Side-chain replacements in a nanobody against a bacterial protein

The target was a bacterial large polyvalent protein-associated domain-containing protein, of which this sequence may be a single domain: MDEDIFGKKDNSFNYQMLSRLKQDCNYFLGNGNRSERSLWAGSVDGQIAEMKSLWEQFSEDEKPEWLTYEEILDYEKKMKQDELKEEDK

The starting binder was a nanobody (VHH) of 125 residues: QVQLQESGGGLVQPGGSLRLSCAASGLGSIVVAMGWFRQAPGKEREFVAMISLVTDRTDYADSVKGRFTISRDNGKNTVYLQMDSLKPEDTAVYYCAARSFDSFGSSPRDAFTSWGQGTQVTVSS

Predicted starting complex, target first:
């Protein structure tokens, strides 16, 4: 059982991991009050980078139907939006 | 649980280099990230570096960027911290840490849950 702890994970694990990364983003934008401490990566930039990297590891026909790359970019925009004041409705 | 064993600490002159190693073992563990932290006397433990075992992405504390490099050895369950251009302020006990995956409702900020015993790094003339 002490095989390759550091080896590549399979698709099943990677879907679960990506789902958790997305879930952390939703919490950050909602009830997490934009606290970076609630993110897996501990920062917005790190969270988005991890999501992009993991998403890109899936082959085209294995990309999750519940998360597109465009949605990751939308998360990035929303999570960095505290630079945009309330004038941006 | 995952067991972590650090090595490679020691005494070195300013400007010198050291390479820390952290060997991981453990039955049934799913580790998603490895990291290095350090604690100087009288200070709180601080983040140094991490590597994602899922994506190989790395992160560093600002104070060590460009001087320290985290890496891993495929197949040996070992992570390294190469420390170059060492300064007296890098003096600390360095700890290896692991973050396991937990999909069962753990706190979003359950950070690194497994820790080594630490290895002393001293940078002095």
């Amino acid at each position: 059982m002490d095989e390759d702890i550091f080896g590549k994970k399979d698709n099943s694990f990677n879907y679960q991991m990506l789902s958790r990364l997305k879930q952390d983003c939703n919490y950050f934008l909602g009830n997490g009050n934009r606290s970076e401490r609630s993110l897996w990566a501990g920062s917005v930039d790190g969270q988005i980078a991890e999501m992009k990297s993991l998403w890109e590891q899936f082959s085209e026909d294995e990309k999750p139907e519940w998360l597109t790359y465009e949605e990751i970019l939308d998360y990035e925009k929303k999570m960095k939006q505290d630079e945009l004041k309330e004038e941006d409705k | 649980q995952v067991q972590l064993q650090e090595s490679g600490g020691g005494l070195v002159q300013p400007g010198g280099s050291l390479r820390l190693s952290c060997a991981a073992s453990g039955l049934g563990s799913i580790v998603v990230a490895m990291g290095w932290f350090r604690q100087a006397p009288g200070k709180e433990r601080e983040f140094v570096a991490m590597i994602s075992l899922v994506t190989d992405r790395t992160d560093y504390a600002d104070s060590v960027k460009g001087r320290f490099t985290i890496s891993r050895d495929n197949g040996k369950n070992t992570v390294y911290l190469q420390m170059d251009s060492l300064k007296p302020e890098d003096t600390a006990v360095y700890y290896c840490a692991a973050r396991s995956f937990d999909s069962f409702g753990s706190s979003p900020r359950d950070a690194f849950t497994s820790w080594g015993q630490g290895t002393q790094v001293t940078v002095s003339s």

Numbering runs sequentially along each chain and follows no antibody scheme. The site was mostly helical, with target residues F13, N14, Q16, M17 and R20 on one stretch, E36 and R37 on another, and G46, A49, E50, S53, L54 and Q57 on a third. A loop contributed L39, W40, A41 and G42.

All the structures and binding outcomes described here were computed, and none was measured. Each variant was built on the best design so far, called the reference, and compared with it.

1. I30->S/V32->T changed two CDR1 residues of the starting design. Both had rested against target F13, and V32 also against W40. Judged against the start, the pair conferred improved predicted binding and became the reference. S30 only grazed F13, while T32 kept that contact and lost the one with W40. In CDR3, F101 and S103 gained backbone hydrogen bonds to target R20. A more polar CDR1 may have let the neighbouring loop settle better, although this variant alone could not divide the credit between the replacements.

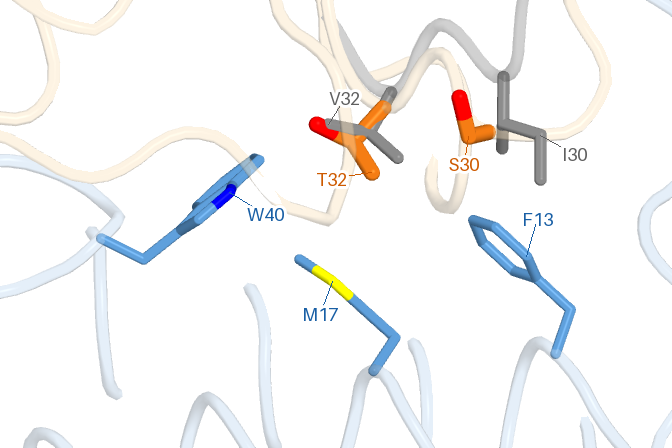
Binder replacements I30->S/V32->T, with old side chains in gray, new ones in orange, and target F13, M17 and W40 in blue. These views use one predicted model apiece and draw its polar contacts as dashes; the text counts only contacts that most of the models share.

2. S106->A removed a hydroxyl from a CDR3 serine that lay in marginal contact with target R37. This made for an unchanged binder in the prediction, and the serine was kept. The alanine packed against R37, and binder F104 came to lie on target R20. The hydroxyl was apparently dispensable, and the added packing brought no net benefit.

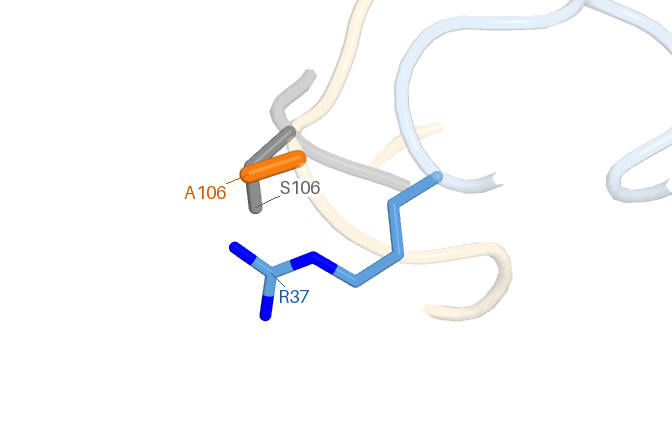
Binder S106->A beside target R37.

3. S29->I put a branched hydrophobic side chain in CDR1, where the serine had made a backbone hydrogen bond to target K9. The predicted call was no effect on binding, so the reference stood. I29 found no lasting contact with the target, while binder M50 picked up packing on target W40. The bond to K9 was probably either worth little or offset by that gain.

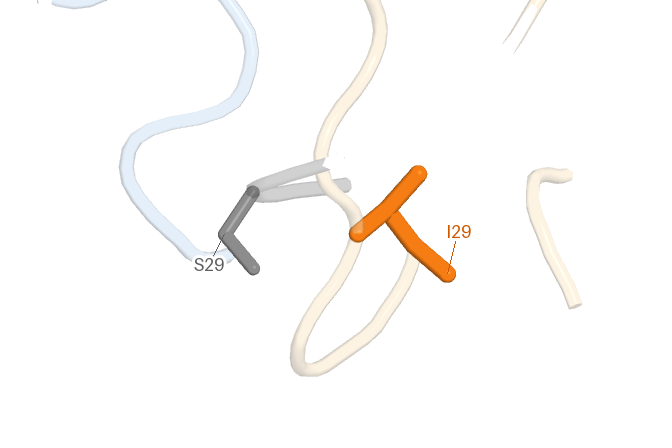
Binder S29->I, with the old binder laid onto the new pose and no target residue near enough to draw.

4. V54->K/P108->V altered CDR2 and CDR3 together. Binder V54 had packed on target M17 and L54 and made a backbone hydrogen bond to Q57, and P108 had sat against target G42. The expected effect was much weaker binding, and the pair was discarded. No reliable complex emerged, so there were no new contacts to inspect. A lysine charge against methionine and leucine could be costly, as could losing the proline's restraint on CDR3, but the two effects could not be separated.

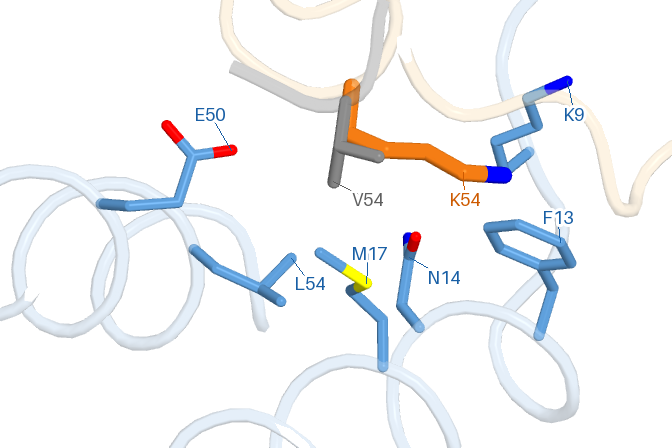
Binder V54->K near target K9, F13, N14, M17, E50 and L54, with the variant laid onto the earlier design's pose.

5. D59->E lengthened an acidic CDR2 side chain that had no consistent contact with the target. In the model this amounted to a neutral change, and it was not retained. The glutamate just reached target G46, and framework R72 gained a hydrogen bond to the backbone of target F6. Position 59 seemed too peripheral for one extra methylene to matter.

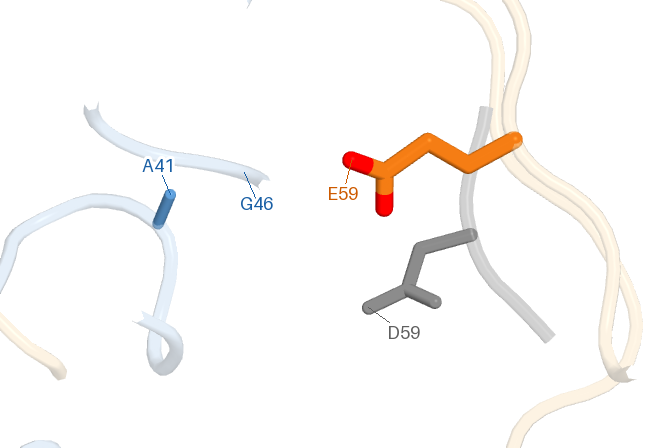
Binder D59->E with target A41 and G46.

6. R57->H replaced a CDR2 arginine that formed a salt bridge with target E50, packed on G46 and A49, and hydrogen-bonded to the G46 backbone. Predicted binding deteriorated, and the arginine stayed. The histidine still touched A49 and made a hydrogen bond to target S53, but the salt bridge and both G46 contacts were gone. Binder V54 also left target M17, and F101 lost its bond to R20, losses that a new backbone bond between binder G26 and target E3 did not make up. Histidine is shorter and mostly uncharged at neutral pH, which probably made it a poor partner for E50.

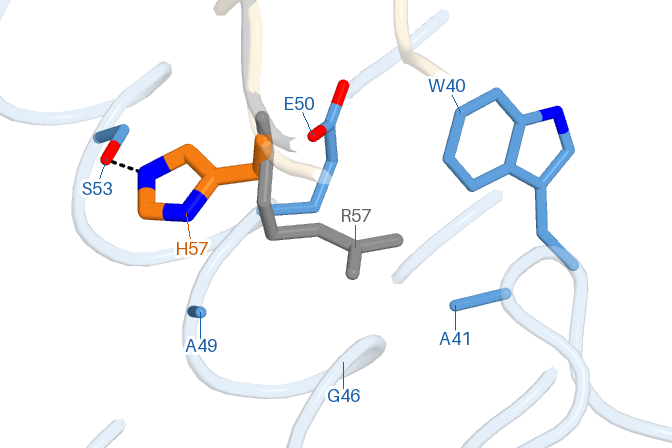
Binder R57->H among target W40, A41, G46, A49, E50 and S53.

7. R99->L took a positive charge out of CDR3. The arginine had packed on target W40 and hydrogen-bonded to its backbone, but it also lay close to the like charge of target R20. Compared with the reference, leucine conferred no change in computed binding and was not adopted. It preserved the packing on W40, which binder M50 now joined. Relief from repulsion may have roughly cancelled the loss of the hydrogen bond.

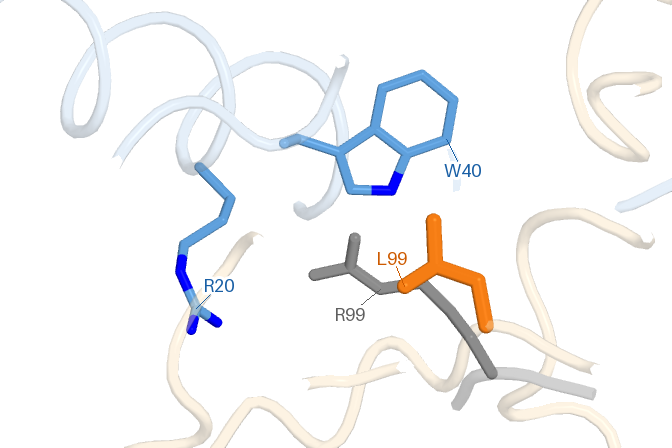
Binder R99->L with target R20 and W40.

8. T32->V restored the starting residue at this CDR1 position while leaving S30 in place. The threonine had been packing on target F13. The replacement made for a worse binder in the prediction, so T32 remained. Valine touched both F13 and W40, yet binder V54 lost target M17, and F101 and S103 lost their backbone bonds to R20. The two side chains have nearly the same shape, so the threonine hydroxyl was the likely advantage, perhaps through its influence on how the loops sat. This supported a real share for T32 in the gain of the first variant.

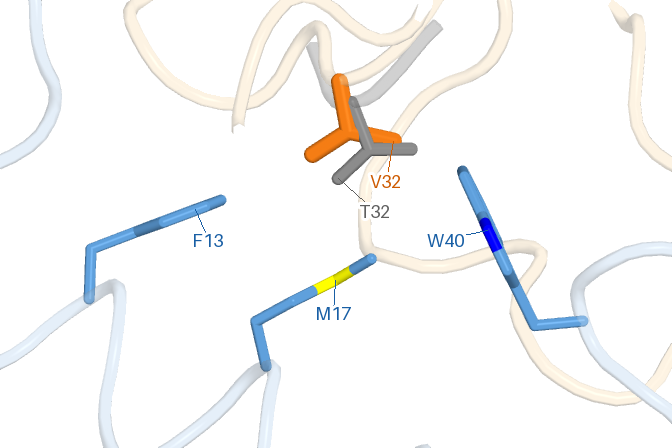
Binder T32->V against target F13, M17 and W40.

9. V54->Y introduced a large aromatic ring where the binder's valine had packed on target M17 and L54, with a backbone hydrogen bond to Q57. The model called binding about the same, and the valine was kept. Tyrosine held all those contacts and also reached target K9, F13 and N14. Binder S29 gained contact with F13, but F101 lost it and T32 shifted from F13 to W40. There was evidently room for the ring, although it seemed mostly to redistribute packing around F13.

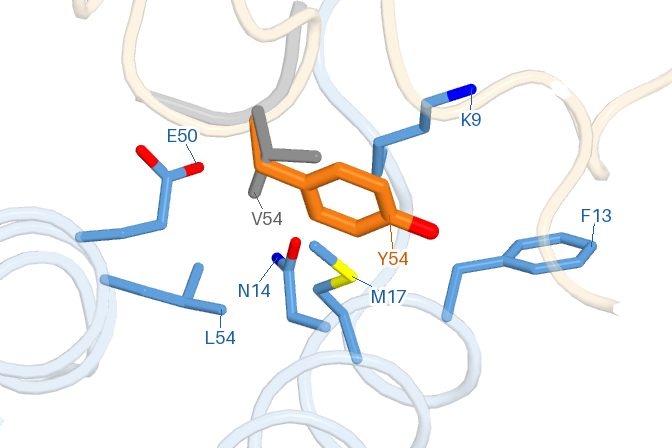
Binder V54->Y among target K9, F13, N14, M17, E50 and L54.

10. S52->E placed an acid at the CDR2 position whose serine hydrogen-bonded to target E50. Binding was expected to become far weaker, and the variant was dropped. The model could not place the binder with any confidence. Glutamate would have removed a hydrogen-bond donor and pushed a larger, negative side chain toward another carboxylate, so both crowding and repulsion were plausible causes.

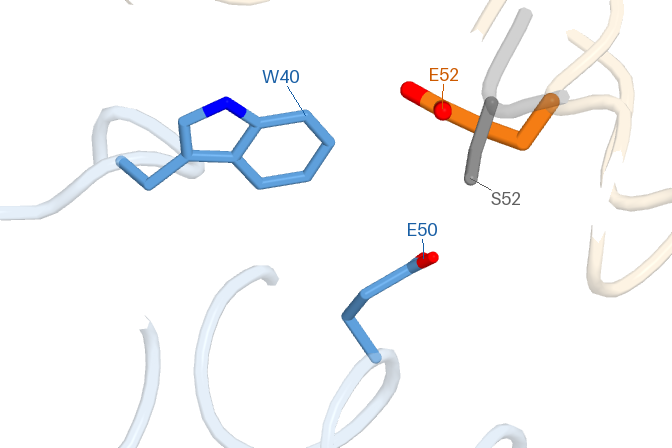
Binder S52->E next to target W40 and E50.

11. S52->I/S106->L exchanged two binder serines for bulky hydrophobic residues. S52 had been bonded to target E50, while S106 had only brushed R37. The predicted result was a severe setback, and neither replacement was carried forward. Again there was no trustworthy pose. I suspected position 52, since isoleucine, like glutamate, is larger than serine and cannot donate a side-chain hydrogen bond to E50. Leucine at 106 was not tested alone, however, and tolerance of alanine there did not clear it.

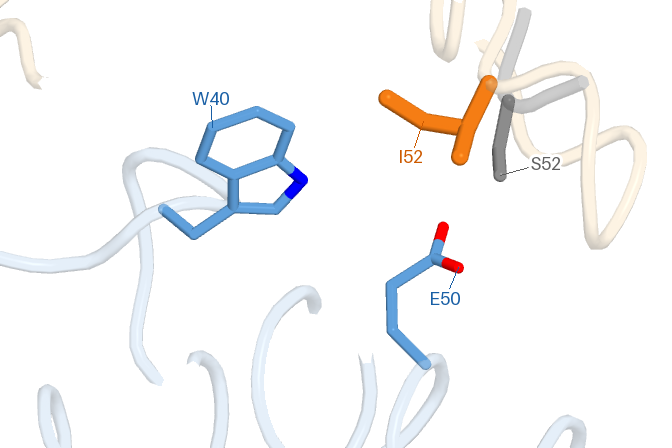
Binder S52->I next to target W40 and E50.

12. S107->K added a long, positive side chain to CDR3, where the serine had made slight contact with target R37. Modelled binding held steady, and the reference was unchanged. The lysine had no persistent partner on the target. Binder T32 gained packing and a hydrogen bond with W40, while S103 lost its bond to target R20 and R99 no longer lay close to that arginine. The lysine probably faced solvent, with the small shifts elsewhere balancing out.

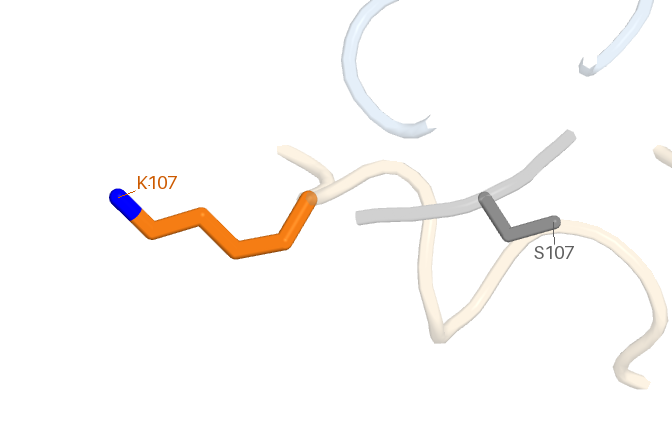
Binder S107->K, with the old binder laid onto the new pose and no target residue close enough to show.

13. T55->N swapped one small polar residue for another in CDR2. The threonine had hydrogen-bonded to target E50 and packed against E50, S53 and L54. Relative to the reference, asparagine conferred greatly diminished predicted binding and was rejected. No convincing pose was found. Asparagine can donate hydrogen bonds, but it lacks threonine's branched shape and methyl group, so the position probably required a close fit to the helix as well as a donor.

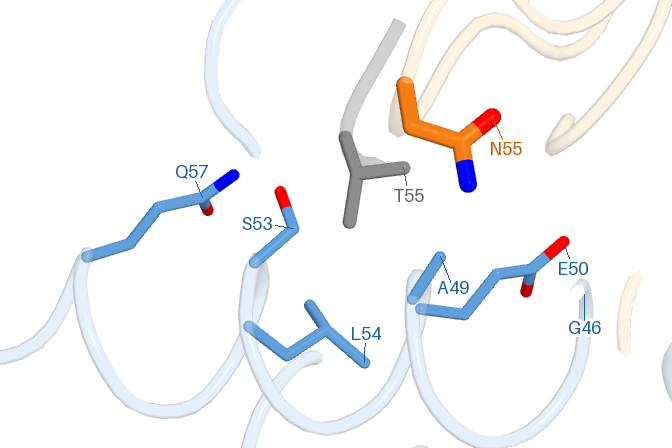
Binder T55->N with target G46, A49, E50, S53, L54 and Q57.

14. T113->D introduced a negative charge late in CDR3, at a residue with no regular target contact. This made for a better binder in the model, and the variant became the reference. The aspartate did not engage the target either. Binder T32 gained packing on W40, and framework N77 lost its packing on target F6. An indirect effect on CDR3 conformation or charge was possible, but the contacts did not explain the gain.

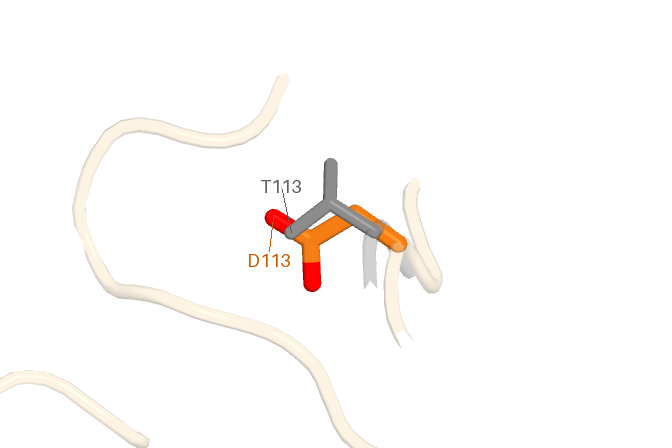
Binder T113->D, with no target residue near enough to be drawn.

15. S30->I/T32->V returned both CDR1 positions to their starting residues, now with D113 present. S30 had scarcely touched target F13, whereas T32 in this reference packed on F13, M17 and W40 and hydrogen-bonded to W40. The predicted call was sharply reduced binding, so S30 and T32 stayed. I30 packed on F13 and V32 on F13 and W40, but position 32 lost M17 and the hydrogen bond. Binder S29 also lost its bond to target K9, and R57 its packing on G46. The drop exceeded that for T32->V alone, hinting that serine at 30 helped too, although the two comparisons used different references.

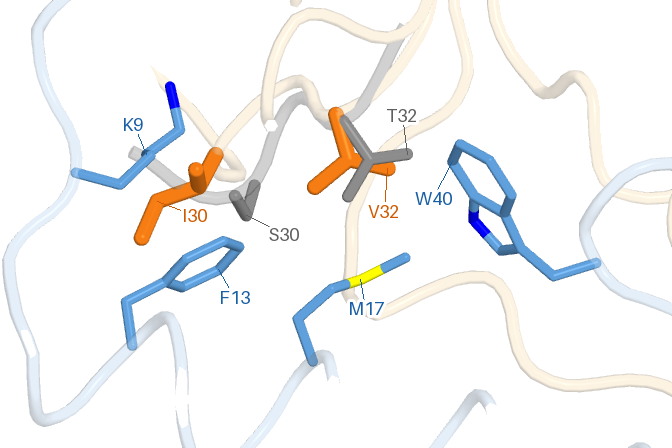
Binder S30->I/T32->V with target K9, F13, M17 and W40.

16. G26->A added a methyl group at the start of CDR1, where the glycine had been in glancing contact with target I5. The likely effect, as computed, was weaker binding, and the glycine was retained. Alanine packed on target E3 and I5, but binder F101 lost its packing on R20. Glycine allows backbone angles that alanine disfavors, so the loop may have been strained, or the new contact may have tilted the binder away from a more useful one.

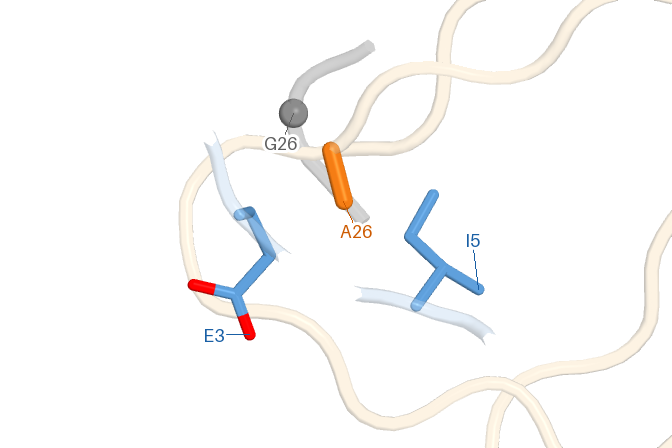
Binder G26->A beside target E3 and I5.

17. P108->R replaced a CDR3 proline that only just met target G42. The prediction was an improvement, and this variant became the reference. The arginine packed on G42, and neighbouring S107 gained hydrogen bonds to the backbone of target W40, one of them backbone to backbone. Binder R109 came close to target R37 despite their like charges. R108 formed no salt bridge, so the benefit probably came from letting CDR3 lie closer along the target loop. Whether that required arginine or simply the removal of proline remained open, since the earlier valine here had been accompanied by V54->K.

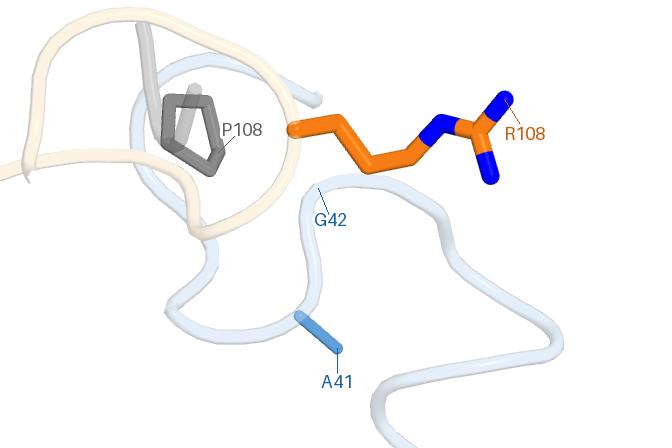
Binder P108->R near target A41 and G42, with the old binder laid onto the new pose.

The best design overall carried I30->S/V32->T/P108->R/T113->D. It was predicted to bind far better than the start, with a confidently modelled interface, and its sequence was: QVQLQESGGGLVQPGGSLRLSCAASGLGSSVTAMGWFRQAPGKEREFVAMISLVTDRTDYADSVKGRFTISRDNGKNTVYLQMDSLKPEDTAVYYCAARSFDSFGSSRRDAFDSWGQGTQVTVSS

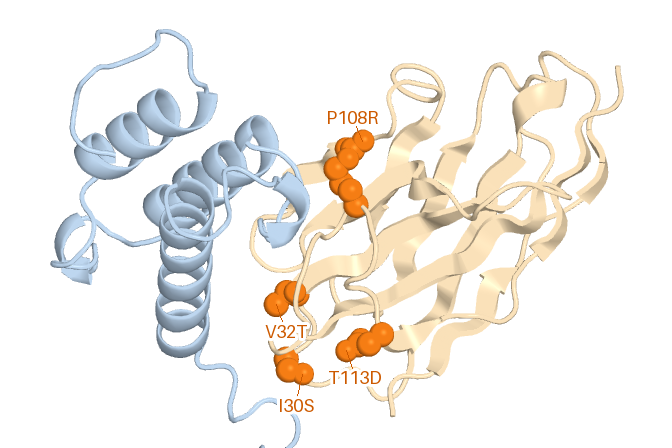
The whole final complex, with the target in pale blue, the binder in pale orange, and side chains that differ from the start as orange spheres.

Taken together, the predictions favored a binder that surrounded target E50 with well-fitted polar partners from CDR2: a small hydroxyl at 52, threonine at 55, and a long, positive arginine at 57. At the target's hydrophobic patch of F13, M17 and W40, they favored threonine over valine at binder position 32, where it could both pack and hydrogen-bond, probably helped by a small serine at 30. Binder position 54 accepted either valine or tyrosine against target M17 and L54. In CDR3, the preferred arrangement had F101 lying across target F13, Q16, M17 and R20, with backbone bonds from F101 and S103 to R20, and S107 and R108 against the W40 to G42 loop. Position 99 could cover W40 with arginine or leucine, and aspartate at 113 was favored for reasons that remained unclear.

The predictions argued against an acid or, less certainly, a bulky hydrophobic residue at 52, and against asparagine at 55, histidine at 57 and alanine in place of G26. Lysine at 54 was suspect but never isolated. The single replacements tried at 29, 59, 106 and 107 made little difference. Extra hydrophobic contact alone did not improve modelled binding, and the favored designs were those that kept the network around E50 intact while CDR1 and CDR3 settled against W40 and R20.